Side-chain changes in a minibinder against TagF

The most distinctive residue at this site is a helix alanine whose backbone hydrogen-bonded to a strand of the starting binder. It belongs to the type VI secretion system-associated protein TagF from Aurantiacibacter zhengii, targeted here with a 76-residue minibinder. Nothing was assayed: both the structures and the verdicts came from computer predictions.

Target sequence: MDALMASCLYGKLPGHGDFVSRGLERSREAALDETLARSVEQARQEWVPEFGETYASAQPWLFAAADGTAIVIPSADKVGRLFPLYAATGRRVVLQDLYDAVVEAIAAPRSADDLFEALQNLETYDGDAGSEPEGQWFCIDEEAPRLPLCWDEASVTPGVIMA

Starting binder: SEYLEALKELREKLQKLVDEGKILKIANGMVKDENGNWFYAVVAYIKNSDEPLELSPGRKGKEIVNLVVRRVDSLQ

Predicted structure:
């Protein structure tokens, strides 16, 4: 019996030579691919002539709500092709813990399976969001580059994408 | 993991230097090497006019957290 996934990921990781996907139904995977691809294409147009350098320094987009936590972070595959990584849990976790797991997967590097397992093992956080925006995508550094927000908050939030 | 321990230690060390005004800014991101391969690094921005700083990558066991230093005239 397959339960609905408590975590998911889609995009590129430097440990892999092509796109990776875990914990997603095909229609949800396609929605993520389309909106992330649109975001990258818009960034290519906006950041001419320095797209590669700007992309590489762009900050992640973050999301936290009672029904899920997510990150969209600039990434690349093994051969250097640029495309973000989307990673999410179907429960609230500490955003720093999610960020750290994703950074390790990119930097060490780790496999998509290792990241997927790490996401499933992140500790659930029951507390109030505190100073973090609730239920909306945000960035923390006002001066750092950010990918254009082309993914629909309602269609790719953790609660929707893993429903 | 030893990677995350090294990263935490490096970030804490660099944050102290930011607080002391010796580093302008710390960033995280990918850096491209001469062979075209992307690697993740912590990036420290230091003023060209400031004194030299001895900065090292993060290390724990076999794990290395890369550190790239960029010298700038100012943050713009």
């Amino acid at each position: 019996m397959d339960a609905l996934m408590a975590s998911c990921l889609y995009g590129k990781l430097p440990g892999h030579g092509d796109f990776v996907s875990r914990g997603l139904e095909r229609s949800r995977e396609a929605a993520l691919d389309e909106t992330l691809a649109r975001s990258v294409e818009q960034a290519r147009q906006e950041w001419v002539p320095e797209f590669g350098e700007t992309y590489a320094s762009a900050q992640p987009w973050l999301f936290a709500a009672a029904d899920g936590t997510a990150i969209v972070i600039p990434s690349a595959d093994k051969v250097g092709r640029l495309f973000p990584l989307y990673a999410a849990t179907g429960r609230r976790v500490v955003l720093q813990d999610l960020y750290d797991a994703v950074v390790e997967a990119i930097a060490a590097p780790r496999s998509a399976d290792d990241l997927f397992e790490a996401l499933q093992n992140l500790e659930t956080y029951d507390g109030d969001a505190g100073s973090e925006p609730e239920g909306q995508w945000f960035c923390i550094d006002e001066e750092a580059p950010r990918l254009p927000l082309c993914w629909d908050e309602a269609s790719v939030t953790p609660g929707v994408i893993m429903a | 993991s030893e990677y995350l321990e090294a990263l935490k230690e490096l970030r804490e060390k660099l944050q102290k230097l930011v607080d002391e005004g010796k580093i302008l800014k710390i960033a995280n991101g990918m850096v491209k090497d001469e062979n075209g391969n992307w690697f993740y690094a912590v990036v420290a921005y230091i003023k060209n006019s400031d004194e030299p700083l001895e900065l090292s990558p993060g290390r724990k066991g076999k794990e290395i957290v890369n550190l790239v230093v960029r010298r700038v005239d100012s943050l713009q």

The binder's Met30 and Trp38 sat around that alanine, Ala56. Its first helix and Tyr40 met the target's helical stretch from Tyr99 to Ala107, and its Glu63 paired with the target's Arg110. Each round was compared with the current lead, initially the starting binder.

Round 1. Lysine in place of Arg71 scored about level with the start and was not kept. Neither side chain at this position on the binder's fifth strand made steady contact with TagF, and the charge was preserved, so the interface probably had little to notice.

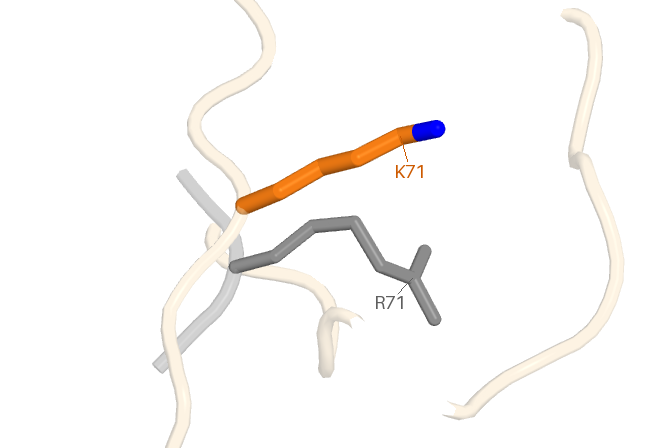
Lysine in place of Arg71, with no target residue near enough to draw; close-ups show old side chains in gray, new ones in orange and target residues in blue. These views use one predicted model apiece and draw its polar contacts as dashes; the discussion ignores those that don't recur across predictions.

Round 2. Phenylalanine in place of Met30, together with glycine in place of Glu63, scored below the current lead. On the first strand, Met30 had rested against the target's Tyr55, Ala56, Pro74 and Ser75 and supplied the backbone hydrogen bond. Glu63, on the fourth strand, had formed the salt bridge to Arg110, which glycine cannot make. The mutant could not be placed reliably, and the pair left each mutation's share unresolved.

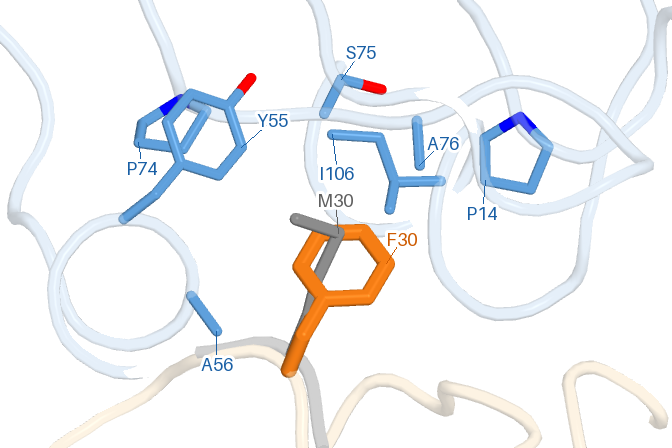
Phenylalanine in place of Met30, with target Pro14, Tyr55, Ala56, Pro74, Ser75, Ala76 and Ile106.

Round 3. With serine in place of Asn28 and arginine in place of Gly29, predicted binding was much stronger, and this became the current lead. Position 28 only grazed the target's Tyr99, before and after. Gly29 had hardly reached Ala56, whereas arginine lay against Ala56 and Ser57 and formed a salt bridge with the target's Glu53. The binder's Arg70 also paired with Glu53. Arginine's long stem and charged tip seem well suited to small residues beside an acid, although the two mutations were not separated.

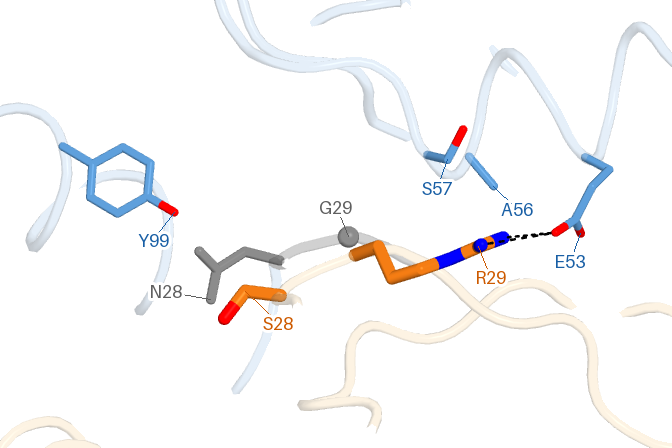
Arginine in place of Gly29 and serine in place of Asn28, with target Glu53, Ala56, Ser57 and Tyr99.

Round 4. Leucine in place of Tyr3 plus methionine in place of Tyr40 lowered predicted affinity sharply. Tyr3, in the first helix, had covered the target's Glu104, Ala107 and Ala108, and leucine missed Ala107. On the second strand, methionine kept Tyr40's contacts with Val103, Ile106 and Ala107. The binder shifted, however, losing the Arg29 and Glu63 salt bridges and Arg29's contact with Ala56. One or both rings may have helped seat it on this helix.

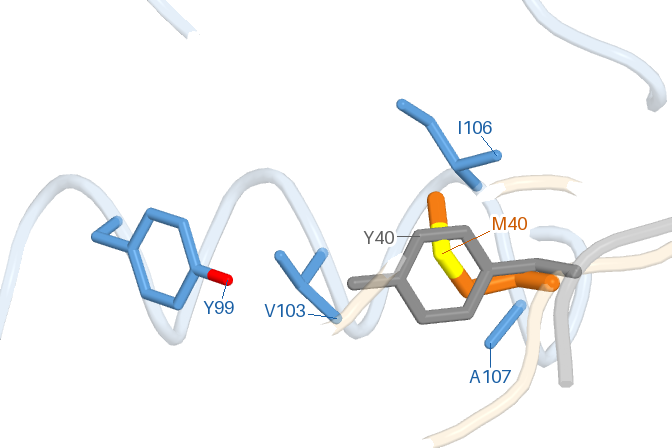
Methionine in place of Tyr40, with target Tyr99, Val103, Ile106 and Ala107.

Round 5. Arginine in place of Tyr3 and phenylalanine in place of Leu4 scored far below the current lead. Tyr3 had lain across Glu104 and the two alanines, with Leu4 against the target's Asp100 and Glu104. No dependable pose emerged for the mutant. Putting a charge over alanines or crowding the helices with a new ring could each have contributed.

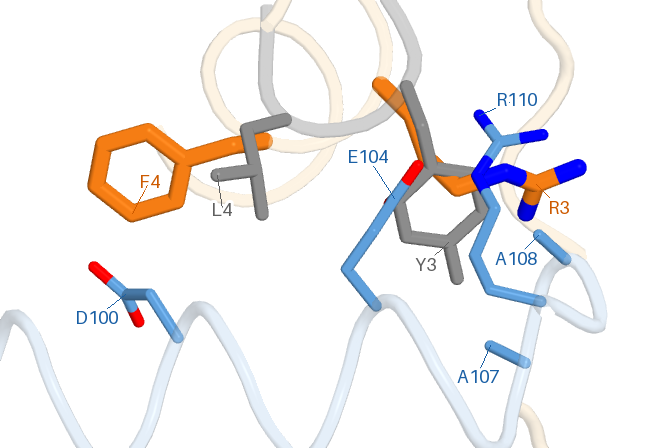
Arginine in place of Tyr3 and phenylalanine in place of Leu4, with target Asp100, Glu104, Ala107, Ala108 and Arg110.

Round 6. Arginine in place of Ser1, combined with serine in place of Arg11, was expected to hurt binding. At the binder's N terminus, a hydrogen bond to Glu104 became a salt bridge. In the first helix, Arg11 only brushed Tyr99 in this lead, and serine made no steady contact. The contacts alone do not explain the decline, though Arg11 had paired with Asp100 in the starting design and its charge may still have been useful.

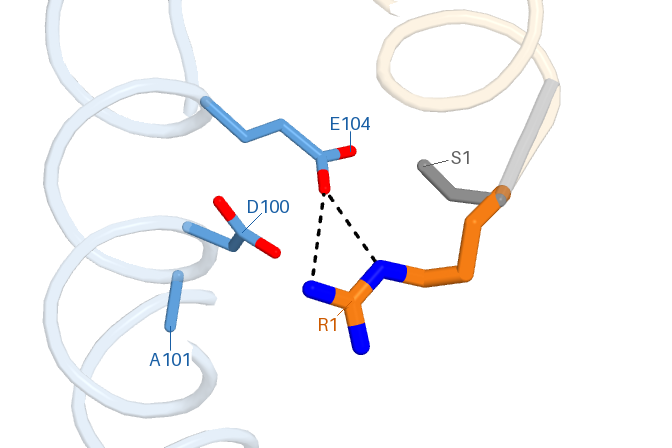
Arginine in place of Ser1, with target Asp100, Ala101 and Glu104.

Round 7. Glycine in place of Arg70 made predicted binding much weaker. This fifth-strand position lost its salt bridge to Glu53 and all steady contact with the target. Elsewhere, Tyr3 left Ala108 and Glu63 left Arg110. Removing a positive charge near the acid may have mattered, and glycine could also have loosened the strand.

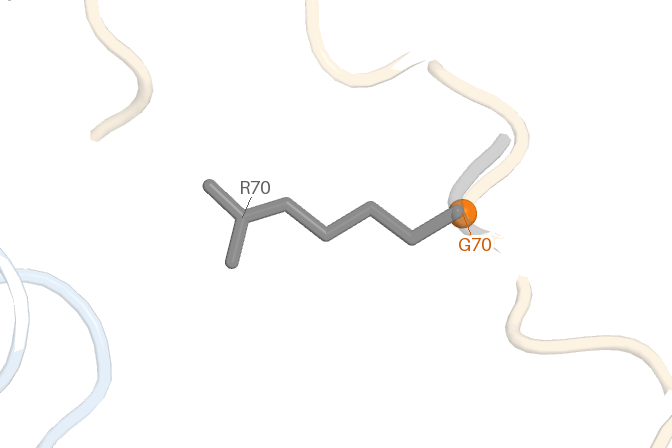
Glycine in place of Arg70, with the old binder laid onto the new pose and no target residue near enough to draw.

Round 8. Predicted affinity was far lower with glutamine in place of Trp38. From the second strand, tryptophan had covered the target's Gly52, Ala56, Gly80 and Leu82, while the mutant had no trustworthy pose. Glycines and alanines leave room for a broad ring to lie close to the backbone, and a smaller, polar glutamine probably could not fill that space.

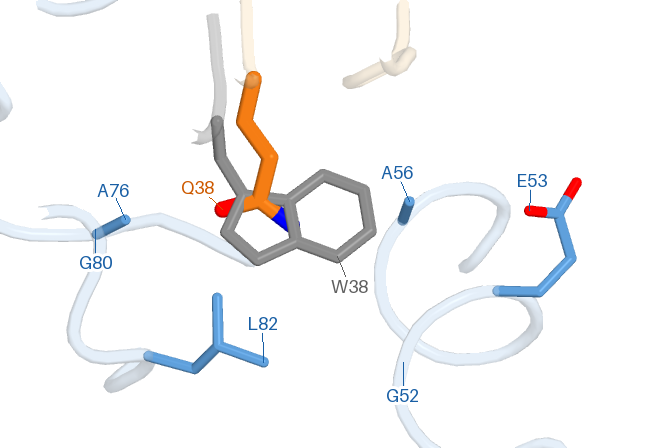
Glutamine in place of Trp38, with target Gly52, Glu53, Ala56, Ala76, Gly80 and Leu82.

Round 9. Lysine in place of Leu4 and glutamate in place of Arg70 scored below the current lead. Lysine stayed against Asp100 and gained a salt bridge to the target's Asp97, but gave up leucine's contact with Glu104. Glutamate at 70 lost the pairing with Glu53, and Arg29 came off Ala56. Charge repulsion near Glu53 is plausible, though the contacts do not show why this pair cost less than glycine at 70 alone.

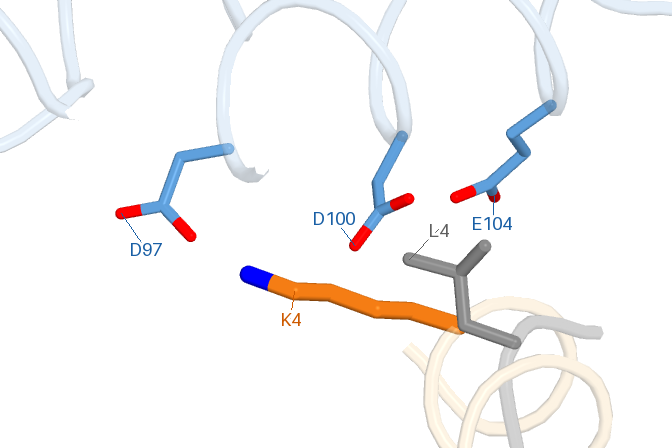
Lysine in place of Leu4, with target Asp97, Asp100 and Glu104.

Round 10. Isoleucine in place of Tyr3 with phenylalanine in place of Leu7 was expected to hurt badly. Isoleucine kept only Glu104, leaving both alanines. One helical turn along, Leu7 had just skimmed Val103, while phenylalanine settled against Val103 and Ala107. Every variant lacking Tyr3 had now fared much worse, suggesting that its ring mattered, but each carried a second mutation.

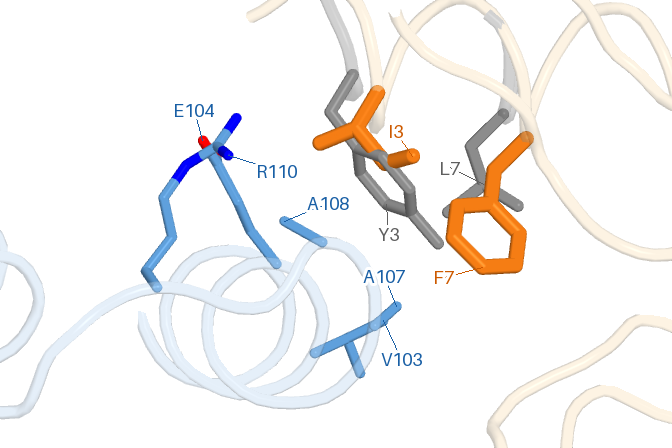
Isoleucine in place of Tyr3 and phenylalanine in place of Leu7, with target Val103, Glu104, Ala107, Ala108 and Arg110.

Round 11. Valine in place of Glu63 weakened predicted binding. The salt bridge to Arg110, on a target loop, disappeared, and the short, uncharged valine found no steady contact instead. As this mutation came alone, it gave direct support for keeping an acid here.

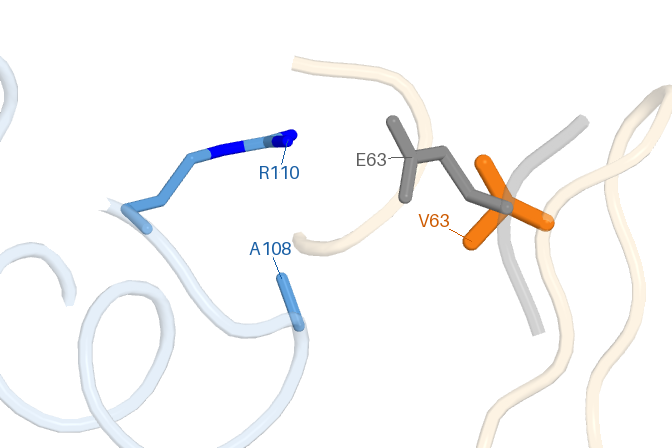
Valine in place of Glu63, with target Ala108 and Arg110.

Round 12. Isoleucine in place of Met30 scored well below the current lead, a large loss. It still touched Tyr55 and Ala56, but lost Pro74, Ser75 and the backbone hydrogen bond. Arg29 turned from Glu53 and Ala56 toward the target's Ser57 backbone and Gln59, and Tyr3 left Ala108, while the binder's Lys25 gained a salt bridge to the target's Asp141. Isoleucine is shorter and branches next to the backbone, so it may have both underfilled the pocket and held the strand away.

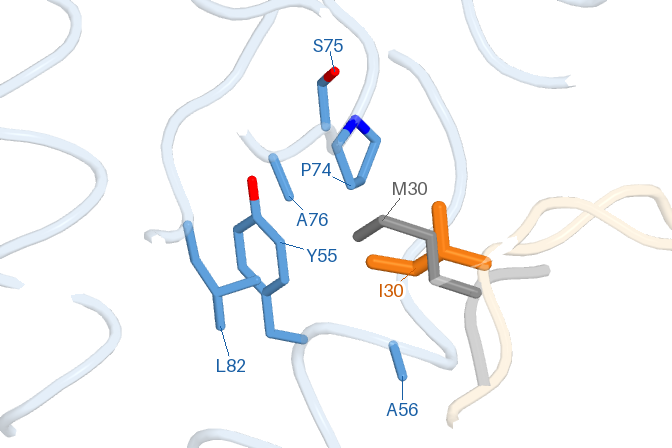
Isoleucine in place of Met30, with target Tyr55, Ala56, Pro74, Ser75, Ala76 and Leu82.

Round 13. With phenylalanine in place of Met30, this time alone, predicted affinity was higher, and the mutant became the current lead. The ring kept Ala56, Ser75 and the backbone hydrogen bond, and traded Tyr55 and Pro74 for the target's Pro14, Ala76 and Ile106. Lys25 paired with Asp141, while Trp38 lost Leu82. The ring probably filled this mostly nonpolar pocket more fully. That points to glycine at 63 as the likely liability in round 2, although the background had since changed.

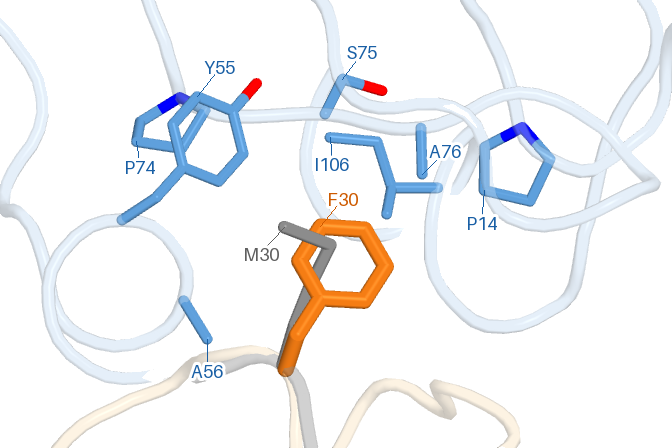
Phenylalanine in place of Met30, with target Pro14, Tyr55, Ala56, Pro74, Ser75, Ala76 and Ile106.

Round 14. Leucine in place of Arg29 left predicted binding far weaker. Of arginine's partners, Glu53, Ala56 and Ser57, only Ser57 remained. Arg70 also lost Glu53, and Phe30 slipped off Pro14 and Ala76. A hydrophobic side chain apparently could not replace arginine's reach and charge, which supports Arg29 as the main contributor in round 3.

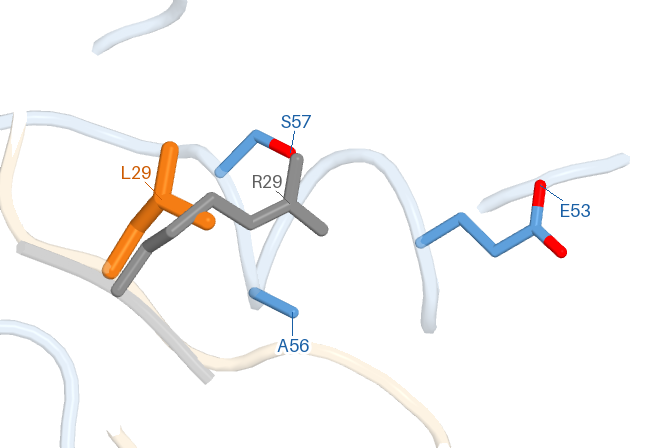
Leucine in place of Arg29, with target Glu53, Ala56 and Ser57.

Round 15. Histidines in place of Ser1 and Arg70 scored far below the current lead. His1 only grazed Glu104, where serine had hydrogen-bonded, and His70, shorter than arginine and usually neutral, lost the bridge to Glu53. The Arg11–Asp100 and Lys25–Asp141 bridges also went, along with Tyr40's contact with Val103, although Trp38 picked up Gly80 and Leu82. Either mutation could have driven the loss.

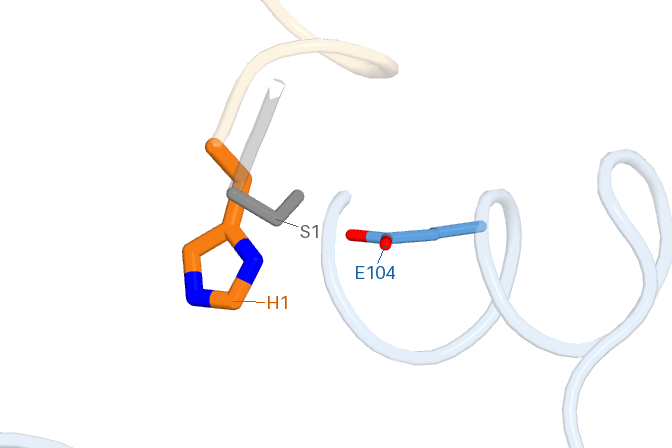
Histidine in place of Ser1, with target Glu104.

Round 16. Lysine in place of Arg70 left predicted affinity essentially unchanged, so the current lead stayed. Lysine made no steady target contact, and Arg29 also left Glu53 and Ala56, reaching instead for the Ser57 backbone and Ala58, while the binder's Ser28 met Val103. Neither bridge to Glu53 was therefore indispensable. Since all the variants with glycine, glutamate or histidine at 70 declined, a long, positive side chain may have mattered more than a particular pairing.

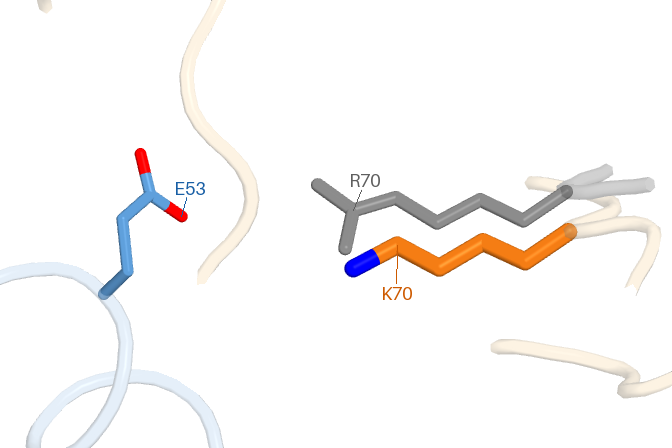
Lysine in place of Arg70, with target Glu53.

The best design came from round 13, carrying serine in place of Asn28, arginine in place of Gly29 and phenylalanine in place of Met30. It scored far above the start, with a confidently predicted interface.

Final binder: SEYLEALKELREKLQKLVDEGKILKIASRFVKDENGNWFYAVVAYIKNSDEPLELSPGRKGKEIVNLVVRRVDSLQ

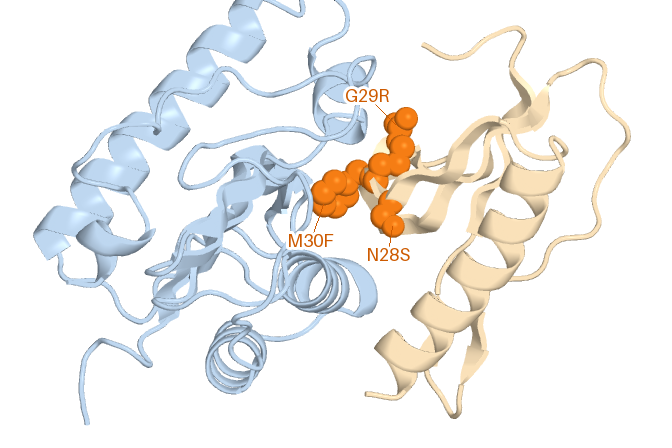
The final complex, with the target pale blue, the binder pale orange and the side chains that differ from the start as orange spheres.

For this target, the predictions favor large nonpolar side chains around Ala56, with complementary charges nearby. Binder position 30 did best with phenylalanine, reaching toward Pro14, Ala76 and Ile106 while keeping the backbone hydrogen bond, and position 38 favored tryptophan's broad ring over Gly52 and Ala56. The Glu53 side suited arginine at 29 and arginine or lysine at 70, while the target's Arg110 suited glutamate at 63. Tyrosines at 3 and 40 also look worth keeping against the helix bearing Ala107, though that evidence came only from paired mutations. The predictions argue against a short, branched residue at 30, a smaller polar one at 38, and removing the charge at 29, 63 or 70. Extra salt bridges from positions 1 and 4 did not rescue the variants that carried them.